Designing a minibinder against the cell wall protein PhiA

The target is the cell wall protein PhiA from Pleosporales.

Target sequence: MQFTTAFIASAAALTASALPQTTPIATGQGFGVITIRSGSEIQNSGVQAARSSLLVNAKSQNASCDAESNFATFYINEEKELHLWESKTSYRPQTVFVDRSGMGQGLIGYTTGVQPLPRNGENKGWEIVNGELKFKGTGLQACPGSIDGAWSLWLQGLDKPGWNENCTSVIASAIKTDSPIGCWYTE

Starting binder, 69 residues: QIDFSDFSPEQREKYFDYYRLFKIYVQQQAIKNKASLRRFFREYREAADEEDRIILRAIERELRKLMPN

Here is the predicted structure of the unmutated complex.
């Protein structure tokens, strides 16, 4: 009975990793993100960071990491800024921003080091609500046709952000990690 | 290659801010080729005031250099 119960609990825990999280992700806690959109090629796809963008299904981030990794690790600080988890050996702060202006159209990018925010960039207001990563209450969408067939992540709002075609809303599901891998992501 | 002598300090700042955003679009292939680049900036220019049109033309000129086709 006990080993059968443990087996069922283990299977349930694995399945639950693809569903909204019931356990809050604390300030400063490392997490990864997966995109959830049933029936799409980006269902359960891990979010990556490259070329100052957030991507899914890229072949490689080409990041300089403290250990082998091809997915981005994040944390949210007390000021509600979304940070990429920094490399111990190549430390450079990398902070995620959105640009909701007419020029930015919901672009999600990141600054590196002492780079200033763009004129209309916003980097405060990130939160995880019922396991979903949002910016000031707004979720994400994904647009196909990026580098090597990857999908780029954008803030929801416009049907054709950056004139991308065939974008779809996703649940950006946050998955906590107690063993974050730091990287210096490409710009 | 860009002569900023005719730009106000504010116009110069706008140029760099907008260029940085649109460079991201090109790098991630949201703007995939020169034809799409021209279409993208035409729509922005049609909505922009005269001051911003000058900045947008300068940005488009520089970004075309990043595109092989």
């Amino acid at each position: 009975m006990q080993f059968t119960t443990a087996f069922i609990a283990s299977a349930a825990a694995l399945t639950a990793s693809a569903l909204p999280q019931t356990t809050p992700i604390a300030t400063g806690q490392g997490f990864g993100v997966i995109t959830i959109r049933s029936g799409s090629e980006i269902q359960n796809s891990g979010v990556q960071a490259a070329r100052s963008s957030l991507l899914v299904n890229a072949k490689s981030q080409n990041a300089s990491c403290d250990a082998e990794s091809n997915f981005a690790t994040f944390y949210i600080n007390e000021e509600k800024e979304l940070h990429l988890w920094e490399s111990k050996t190549s430390y450079r702060p990398q902070t995620v921003f959105v640009d909701r202006s007419g020029m930015g159209q919901g672009l999600i990018g990141y600054t590196t080091g002492v780079q200033p925010l763009p004129r209309n960039g916003e980097n405060k207001g990130w939160e995880i609500v019922n396991g979903e990563l949002k910016f000031k209450g707004t979720g994400l969408q994904a647009c196909p046709g990026s580098i090597d067939g990857a999908w780029s992540l954008w803030l929801q709002g416009l049907d054709k952000p950056g004139w991308n075609e065939n974008c779809t809303s996703v649940i950006a599901s946050a998955i906590k990690t107690d063993s974050p891998i730091g990287c210096w992501y490409t710009e | 290659q860009i002569d900023f002598s005719d730009f106000s300090p504010e116009q110069r700042e706008k140029y760099f801010d907008y260029y940085r955003l649109f460079k991201i679009y090109v790098q991630q292939q949201a703007i995939k080729n020169k034809a799409s680049l021209r279409r993208f900036f035409r729509e922005y220019r049609e909505a922009a005031d005269e001051e911003d049109r000058i900045i947008l033309r300068a940005i488009e000129r520089e970004l075309r250099k990043l595109m092989p086709n």

Every structure and every effect on binding described here was computed by a structure prediction model, and none has been confirmed by experiment.

Round 1. The starting design served as the first reference, and three edits went into helix 1 of the binder: Asp17 to Val, Tyr18 to Phe and Ile24 to Leu. Together they were predicted to diminish binding strongly, so the reference stayed as it was. Before the edits, Asp17 hydrogen-bonded to the backbone of the target's Arg119, Tyr18 lay against Met103, and Ile24 sat between Ser52 and Leu107. Afterwards the model could no longer place the binder with confidence, so there are no reliable new contacts to compare. One plausible factor is that Val cannot replace the polar contact Asp17 made, but the three edits cannot be separated.

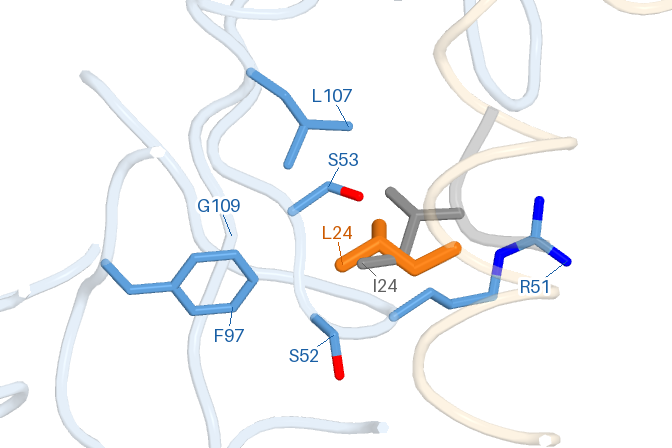
Ile24 to Leu on the binder, with the old side chain in gray, the new one in orange and the target's Ser52, Phe97 and Leu107 in blue. These views use one predicted model apiece and draw its polar contacts as dashes; the description keeps to bonds found in a majority of the models.

Round 2. Arg20 to His and Phe22 to Tyr, both in helix 1, were combined with Phe40 to Gln in helix 2. The set was computed to be neutral, and the reference was kept. Arg20 had hydrogen-bonded to the backbone of the target's Pro116; His20 rested on Pro118 instead. Tyr22 stayed against Met103, as Phe22 had, and Gln40 kept Trp163 but lost Gly162. The likely reading is that one modest contact was traded for another.

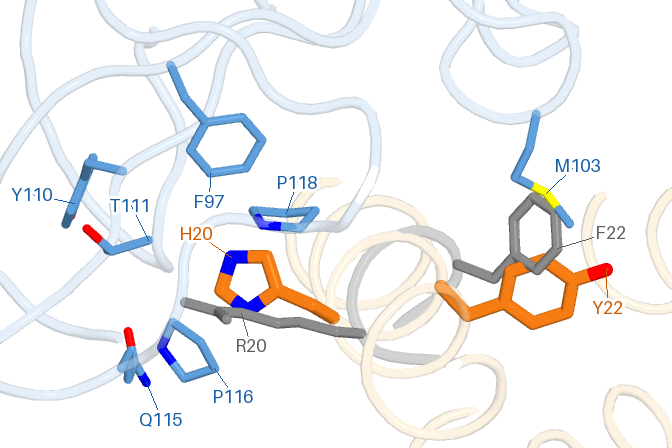
Arg20 to His and Phe22 to Tyr on the binder, near the target's Met103, Pro116 and Pro118.

Round 3. The edits were Tyr44 to Arg in helix 2 and Leu56 to Ala in helix 3. The pair was predicted to diminish binding, and neither edit was carried forward. In the reference, Tyr44 hydrogen-bonded to the target's Gln105 and to the backbones of Gly102 and Met103, while Leu56 covered Met103. Arg44 kept its hold on Met103 and reached Trp163, but lost Gly102 and Gln105. Ala56 touched nothing steadily, probably because its side chain is too small to reach Met103.

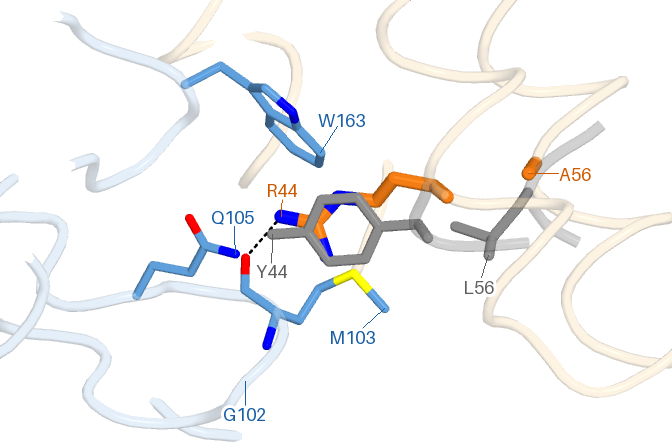
Tyr44 to Arg and Leu56 to Ala on the binder, near the target's Gly102, Met103, Gln105 and Trp163.

Round 4. A single edit, Asp17 to Glu, lengthened an acidic side chain in helix 1. It was computed to make no real difference, and Asp17 stayed in the reference. Glu17 formed a salt bridge with the target's Arg119, but gave up Pro118 and the hydrogen bond to the Arg119 backbone. The new charge pairing may simply have offset those losses.

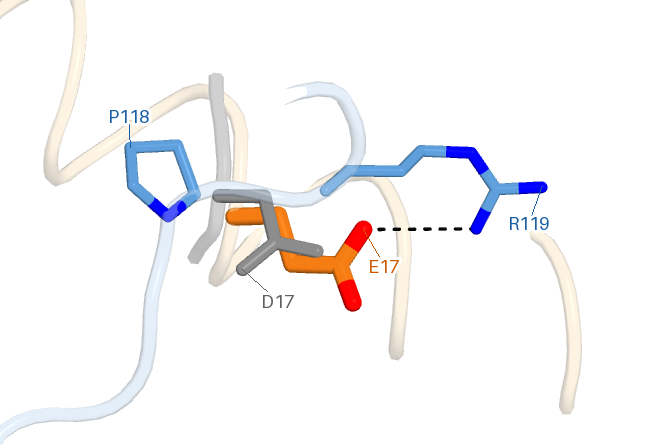
Asp17 to Glu on the binder, near the target's Pro118 and Arg119.

Round 5. Asp17 to Ser in helix 1 came together with Ala30 to Gly in the loop that follows. The pair was predicted to boost binding by a large margin, and both edits entered the reference. Ser17 kept every contact Asp17 had made with the target's Pro118 and Arg119, and residue 30 was marginal before and after, so neither site explains the gain directly. Elsewhere, the binder's Glu10 and Glu13 now formed salt bridges with Arg119. These opposite charges may account for part of the improvement, though the two edits were not tested apart.

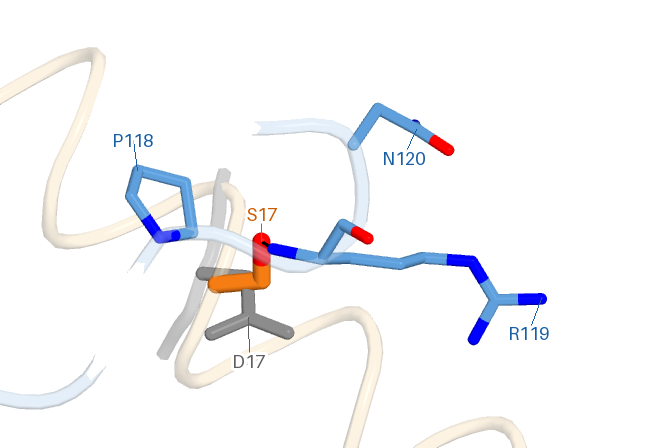
Asp17 to Ser on the binder, near the target's Pro118 and Arg119.

Round 6. Ile24 to Phe and Gln27 to His in helix 1 were joined by Tyr44 to Gln in helix 2. This combination was computed to be highly unfavorable, and the reference did not change. Ile24 had sat against the target's Ser52 and Leu107, Gln27 had hydrogen-bonded to the backbone of Glu187, and Tyr44 had covered Met103, Gln105 and Trp163. With the edits, the binder's placement became unreliable, so the contacts cannot show which change mattered most. The loss of an aromatic ring at 44 is one candidate.

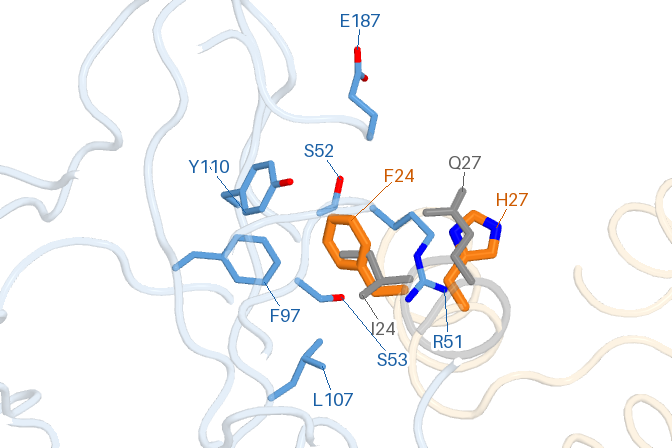
Ile24 to Phe and Gln27 to His on the binder, near the target's Arg51, Ser52, Leu107 and Glu187.

Round 7. Tyr18 to Asp, in helix 1, was tried alone. Binding was predicted to diminish sharply, and Tyr18 was retained. Tyr18 had rested on the target's Met103; Asp18 left that residue and formed a salt bridge with Arg119, while Glu10 and Glu13 lost theirs. A small charged side chain is probably a poor partner for greasy Met103, and the new salt bridge did not make up for it.

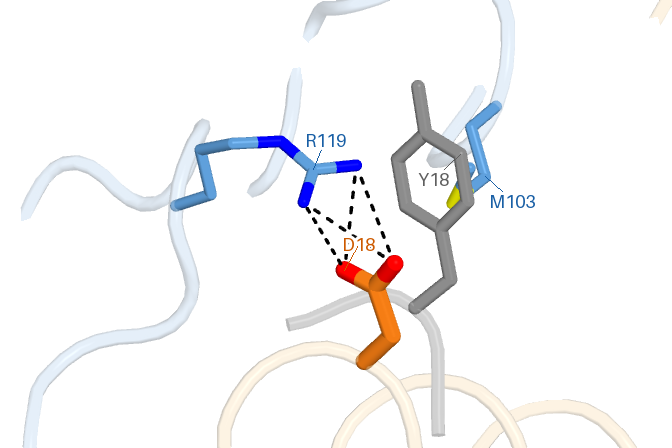
Tyr18 to Asp on the binder, near the target's Met103 and Arg119.

Round 8. Three helix 1 edits were made at once: Ser17 to Val, Tyr25 to Leu and Gln27 to Asn. As a group they were computed to be unfavorable, and none was kept. Val17 lost the hydrogen bond to the Arg119 backbone and the contact with Pro118. Leu25 still lay against the target's Leu107 and Trp154, but lost Tyr25's hydrogen bonds to the backbones of Met103 and Gly104. Asn27 held the same contacts as Gln27. The lost polar contacts at 17 and 25 are the likelier cause, since Val and Leu side chains cannot hydrogen-bond.

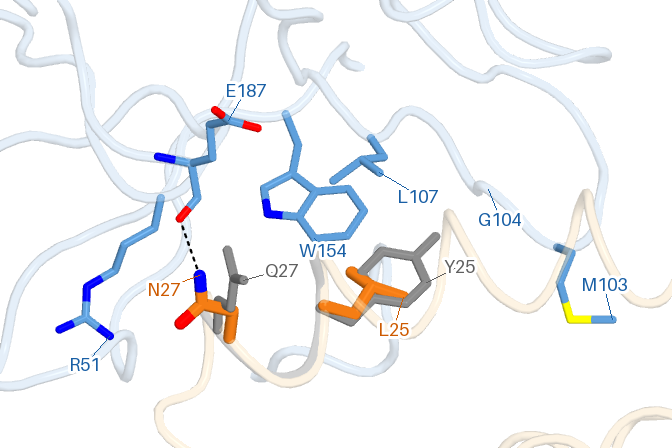
Tyr25 to Leu and Gln27 to Asn on the binder, near the target's Arg51, Met103, Trp154 and Glu187.

Round 9. Gln29 to Arg, near the end of helix 1, was the only edit. It was predicted to boost binding, and Arg29 joined the reference. Gln29 had only brushed the target's Ile147, Gly162 and Asn164. Arg29 hydrogen-bonded to Asn164 and to the backbone of Gly162, presumably helped by its longer, strongly polar side chain.

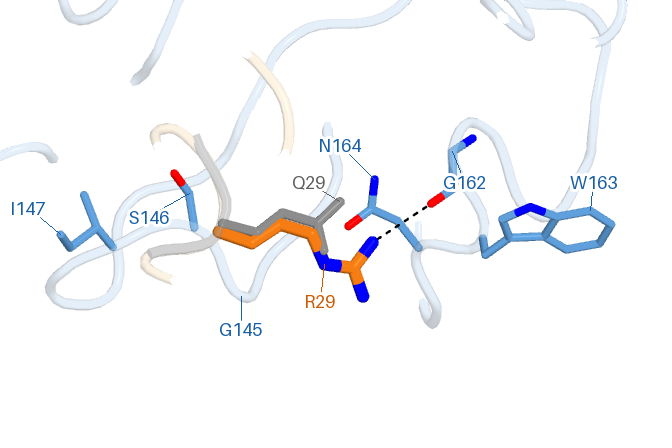
Gln29 to Arg on the binder, near the target's Ile147, Gly162 and Asn164.

Round 10. Arg29 was returned to Gln, and Leu56 in helix 3 became Ile. Together these edits were computed to be unfavorable, so Arg29 and Leu56 remained. Gln29 kept a hydrogen bond to the target's Asn164 but lost the one to the Gly162 backbone, while Ile56 still covered Met103. The result agrees with round 9, where Arg at 29 was tested alone, though any share due to Ile56 is unknown.

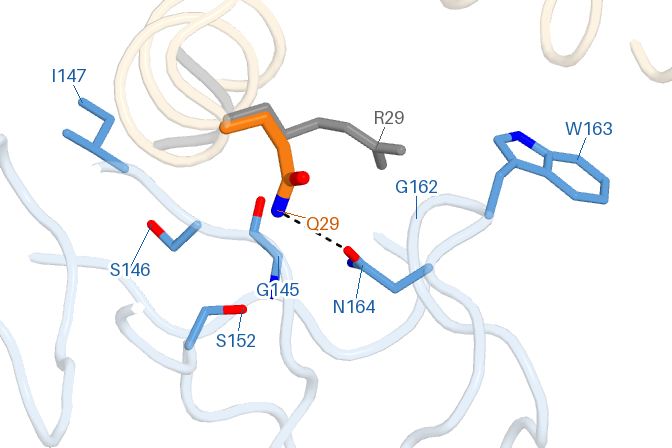
Arg29 to Gln on the binder, near the target's Ile147, Gly162 and Asn164.

Round 11. Two loop positions were edited, Lys32 to Tyr and Ala48 to Leu. Their combined effect was predicted to diminish binding, and the reference stood. Yet both sites gained contact: Tyr32 met the target's Ile147, which Lys32 had not touched, and Leu48 settled on Met103, which Ala48 had only grazed. The contacts therefore do not explain the loss.

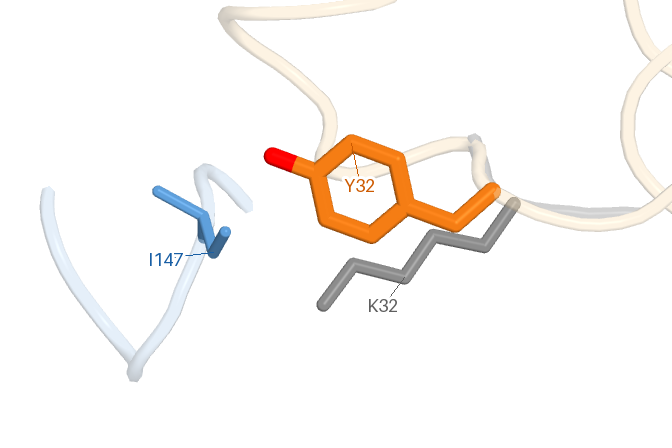
Lys32 to Tyr on the binder, near the target's Ile147.

Round 12. Glu10 to Leu, Ser17 to Glu and Leu21 to Ile all fell in helix 1. The trio was computed to be strongly unfavorable, and no edit was adopted. Leu10 lost the salt bridge to the target's Arg119, as an uncharged side chain must. Glu17 stayed near Arg119 but lost the hydrogen bond to its backbone. Ile21 kept Pro118 and exchanged Met103 for Phe97 and Leu107. The weakened grip on Arg119 is a reasonable suspect, but not an isolated one.

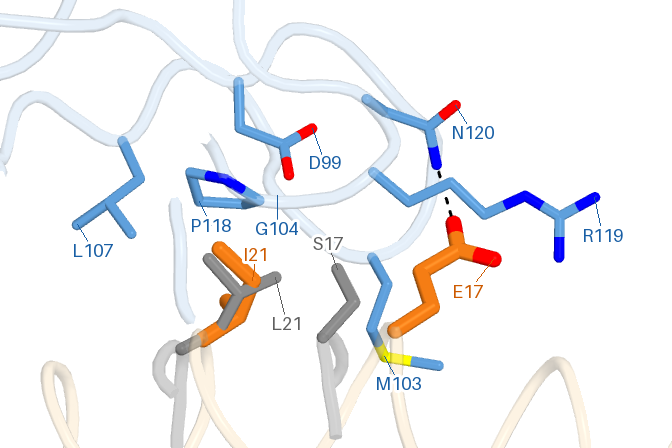
Leu21 to Ile and Ser17 to Glu on the binder, near the target's Met103, Leu107, Pro118 and Arg119.

Round 13. Arg29 to His in helix 1, Glu43 to Arg in helix 2 and Met67 to Ile near the tail were tried together. The outcome was a predicted drop in binding, and all three were dropped. His29 lost both hydrogen bonds, to the target's Asn164 and to the Gly162 backbone, perhaps because it is shorter than Arg. Arg43 stayed on Trp163 and gained a hydrogen bond to its backbone, while residue 67 touched nothing in either form.

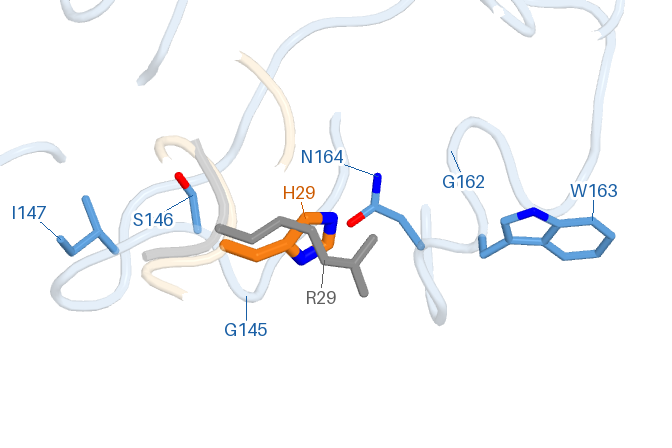
Arg29 to His on the binder, near the target's Gly145, Gly162 and Asn164.

Round 14. Arg20 to Gln in helix 1 was paired with two helix 2 edits, Phe40 to Leu and Glu43 to Lys. The set was computed to be favorable, and all three edits moved into the reference. Gln20 kept the hydrogen bond to the backbone of the target's Pro116 and also lay against Pro118. Leu40 lost a marginal touch on Gly162, and Lys43 stayed on Trp163 as Glu43 had. Arg29 lost its bond to Asn164 but kept Gly162. The added contact at 20 may have helped, but no single edit can claim the gain.

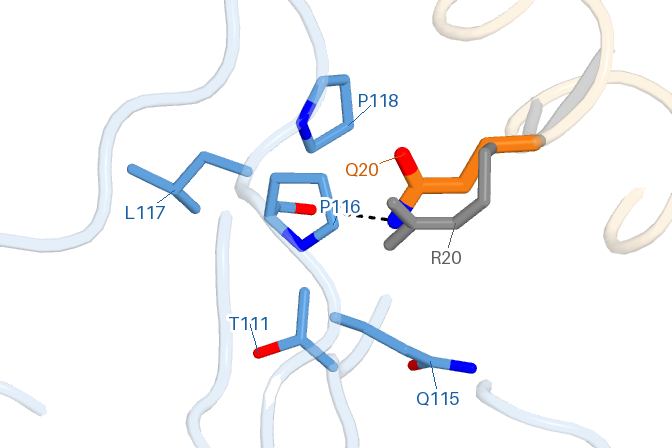
Arg20 to Gln on the binder, near the target's Pro116 and Pro118.

Round 15. Ser17 to Trp, Phe22 to Ile and Tyr25 to Met were placed together in helix 1. They were predicted to diminish binding, and the reference was left alone. Trp17 still touched the target's Pro118 and Arg119 but lost the hydrogen bond to the Arg119 backbone. Ile22 lost a faint touch on Met103. Met25 kept only Trp154, losing Leu107 and the hydrogen bonds to the backbones of Met103 and Gly104. As in round 8, a side chain at 25 that cannot hydrogen-bond in Tyr's place is a likely contributor.

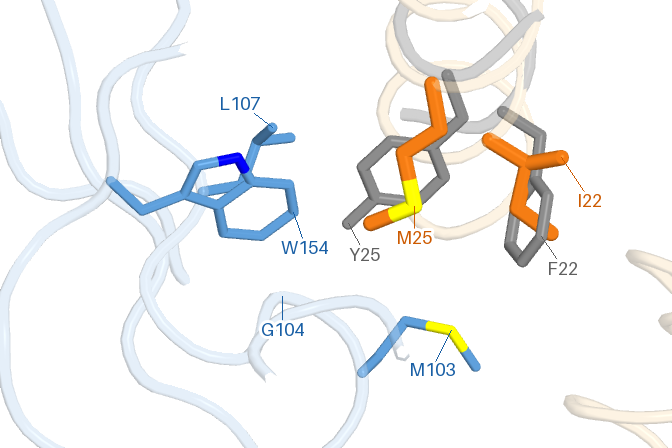
Tyr25 to Met and Phe22 to Ile on the binder, near the target's Met103, Gly104, Leu107 and Trp154.

Round 16. Tyr18 to Phe, in helix 1, was tested alone. It was computed to be neutral, and Tyr18 was kept. Phe18 covered the target's Met103 just as Tyr18 had, which suggests that the aromatic ring matters here and the hydroxyl group does not.

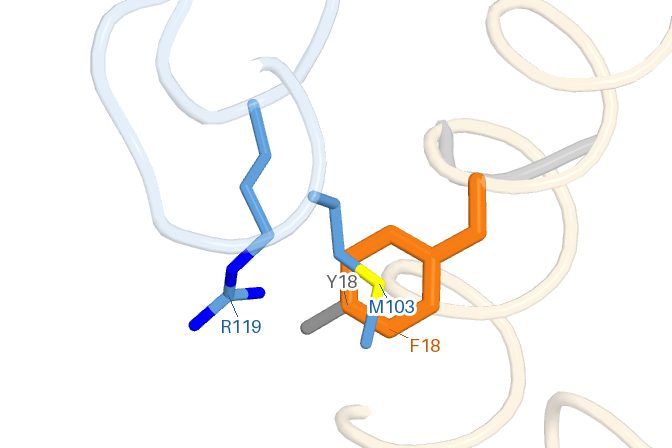
Tyr18 to Phe on the binder, near the target's Met103 and Arg119.

Round 17. Glu13 to Arg in helix 1 was combined with Tyr44 to Leu in helix 2. The pair was predicted to diminish binding severely, and neither edit was retained. Glu13 had formed a salt bridge with the target's Arg119; Arg13 made no steady contact, as expected when two positive charges repel. Leu44 stayed on Trp163 but lost Met103. The shares of the two edits remain unknown.

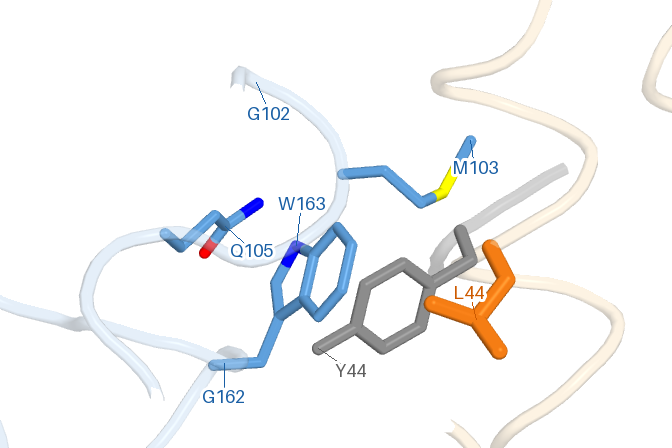
Tyr44 to Leu on the binder, near the target's Met103, Gln105 and Trp163.

The overall best is the design from round 14, predicted to bind far better than the start. It carries Asp17 to Ser, Arg20 to Gln, Gln29 to Arg, Ala30 to Gly, Phe40 to Leu and Glu43 to Lys.

Final binder: QIDFSDFSPEQREKYFSYYQLFKIYVQQRGIKNKASLRRLFRKYREAADEEDRIILRAIERELRKLMPN

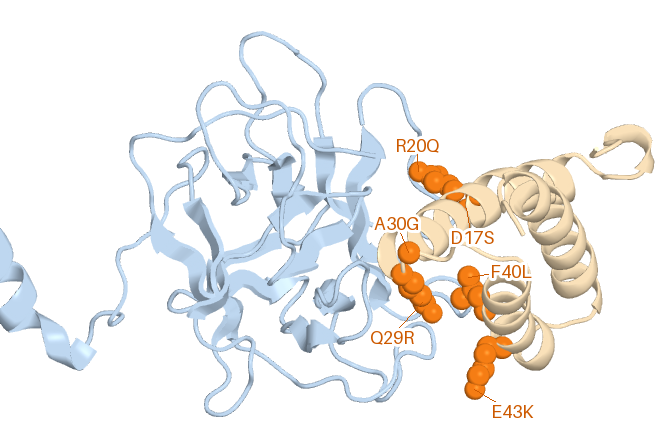
The whole final complex, with the target in pale blue, the binder in pale orange and the side chains that differ from the start as orange spheres.

What this target wants from a binder, as far as the predictions favor it, is a helix 1 that mixes acidic, polar and greasy side chains. Around the target's Arg119, they favor acidic residues at 10 and 13 and a small polar Ser at 17. Val, Trp and Glu at 17 all appeared in sets that lost to the reference, though always with other edits. Against Met103, position 18 wants an aromatic ring: Tyr and Phe scored alike, while Asp alone was costly. Position 25 seems to want Tyr, which combines ring contacts with hydrogen bonds; Leu and Met came only in losing sets.

Arg at 29 has the clearest support among the polar contacts, because it helped when tested alone. Position 20 is more tolerant, with Gln present in the best design. Near Met103 and Trp163, Tyr44 looks worth keeping, since Arg, Gln and Leu each came in sets that lost. Leu21, Ile24 and Leu56 fill the greasy parts of the interface, and their replacements also appeared only in losing sets, so the evidence there is suggestive. The predictions advise against placing a positive charge at 13 or an acid at 18, and against judging an edit by added contacts alone, as round 11 shows.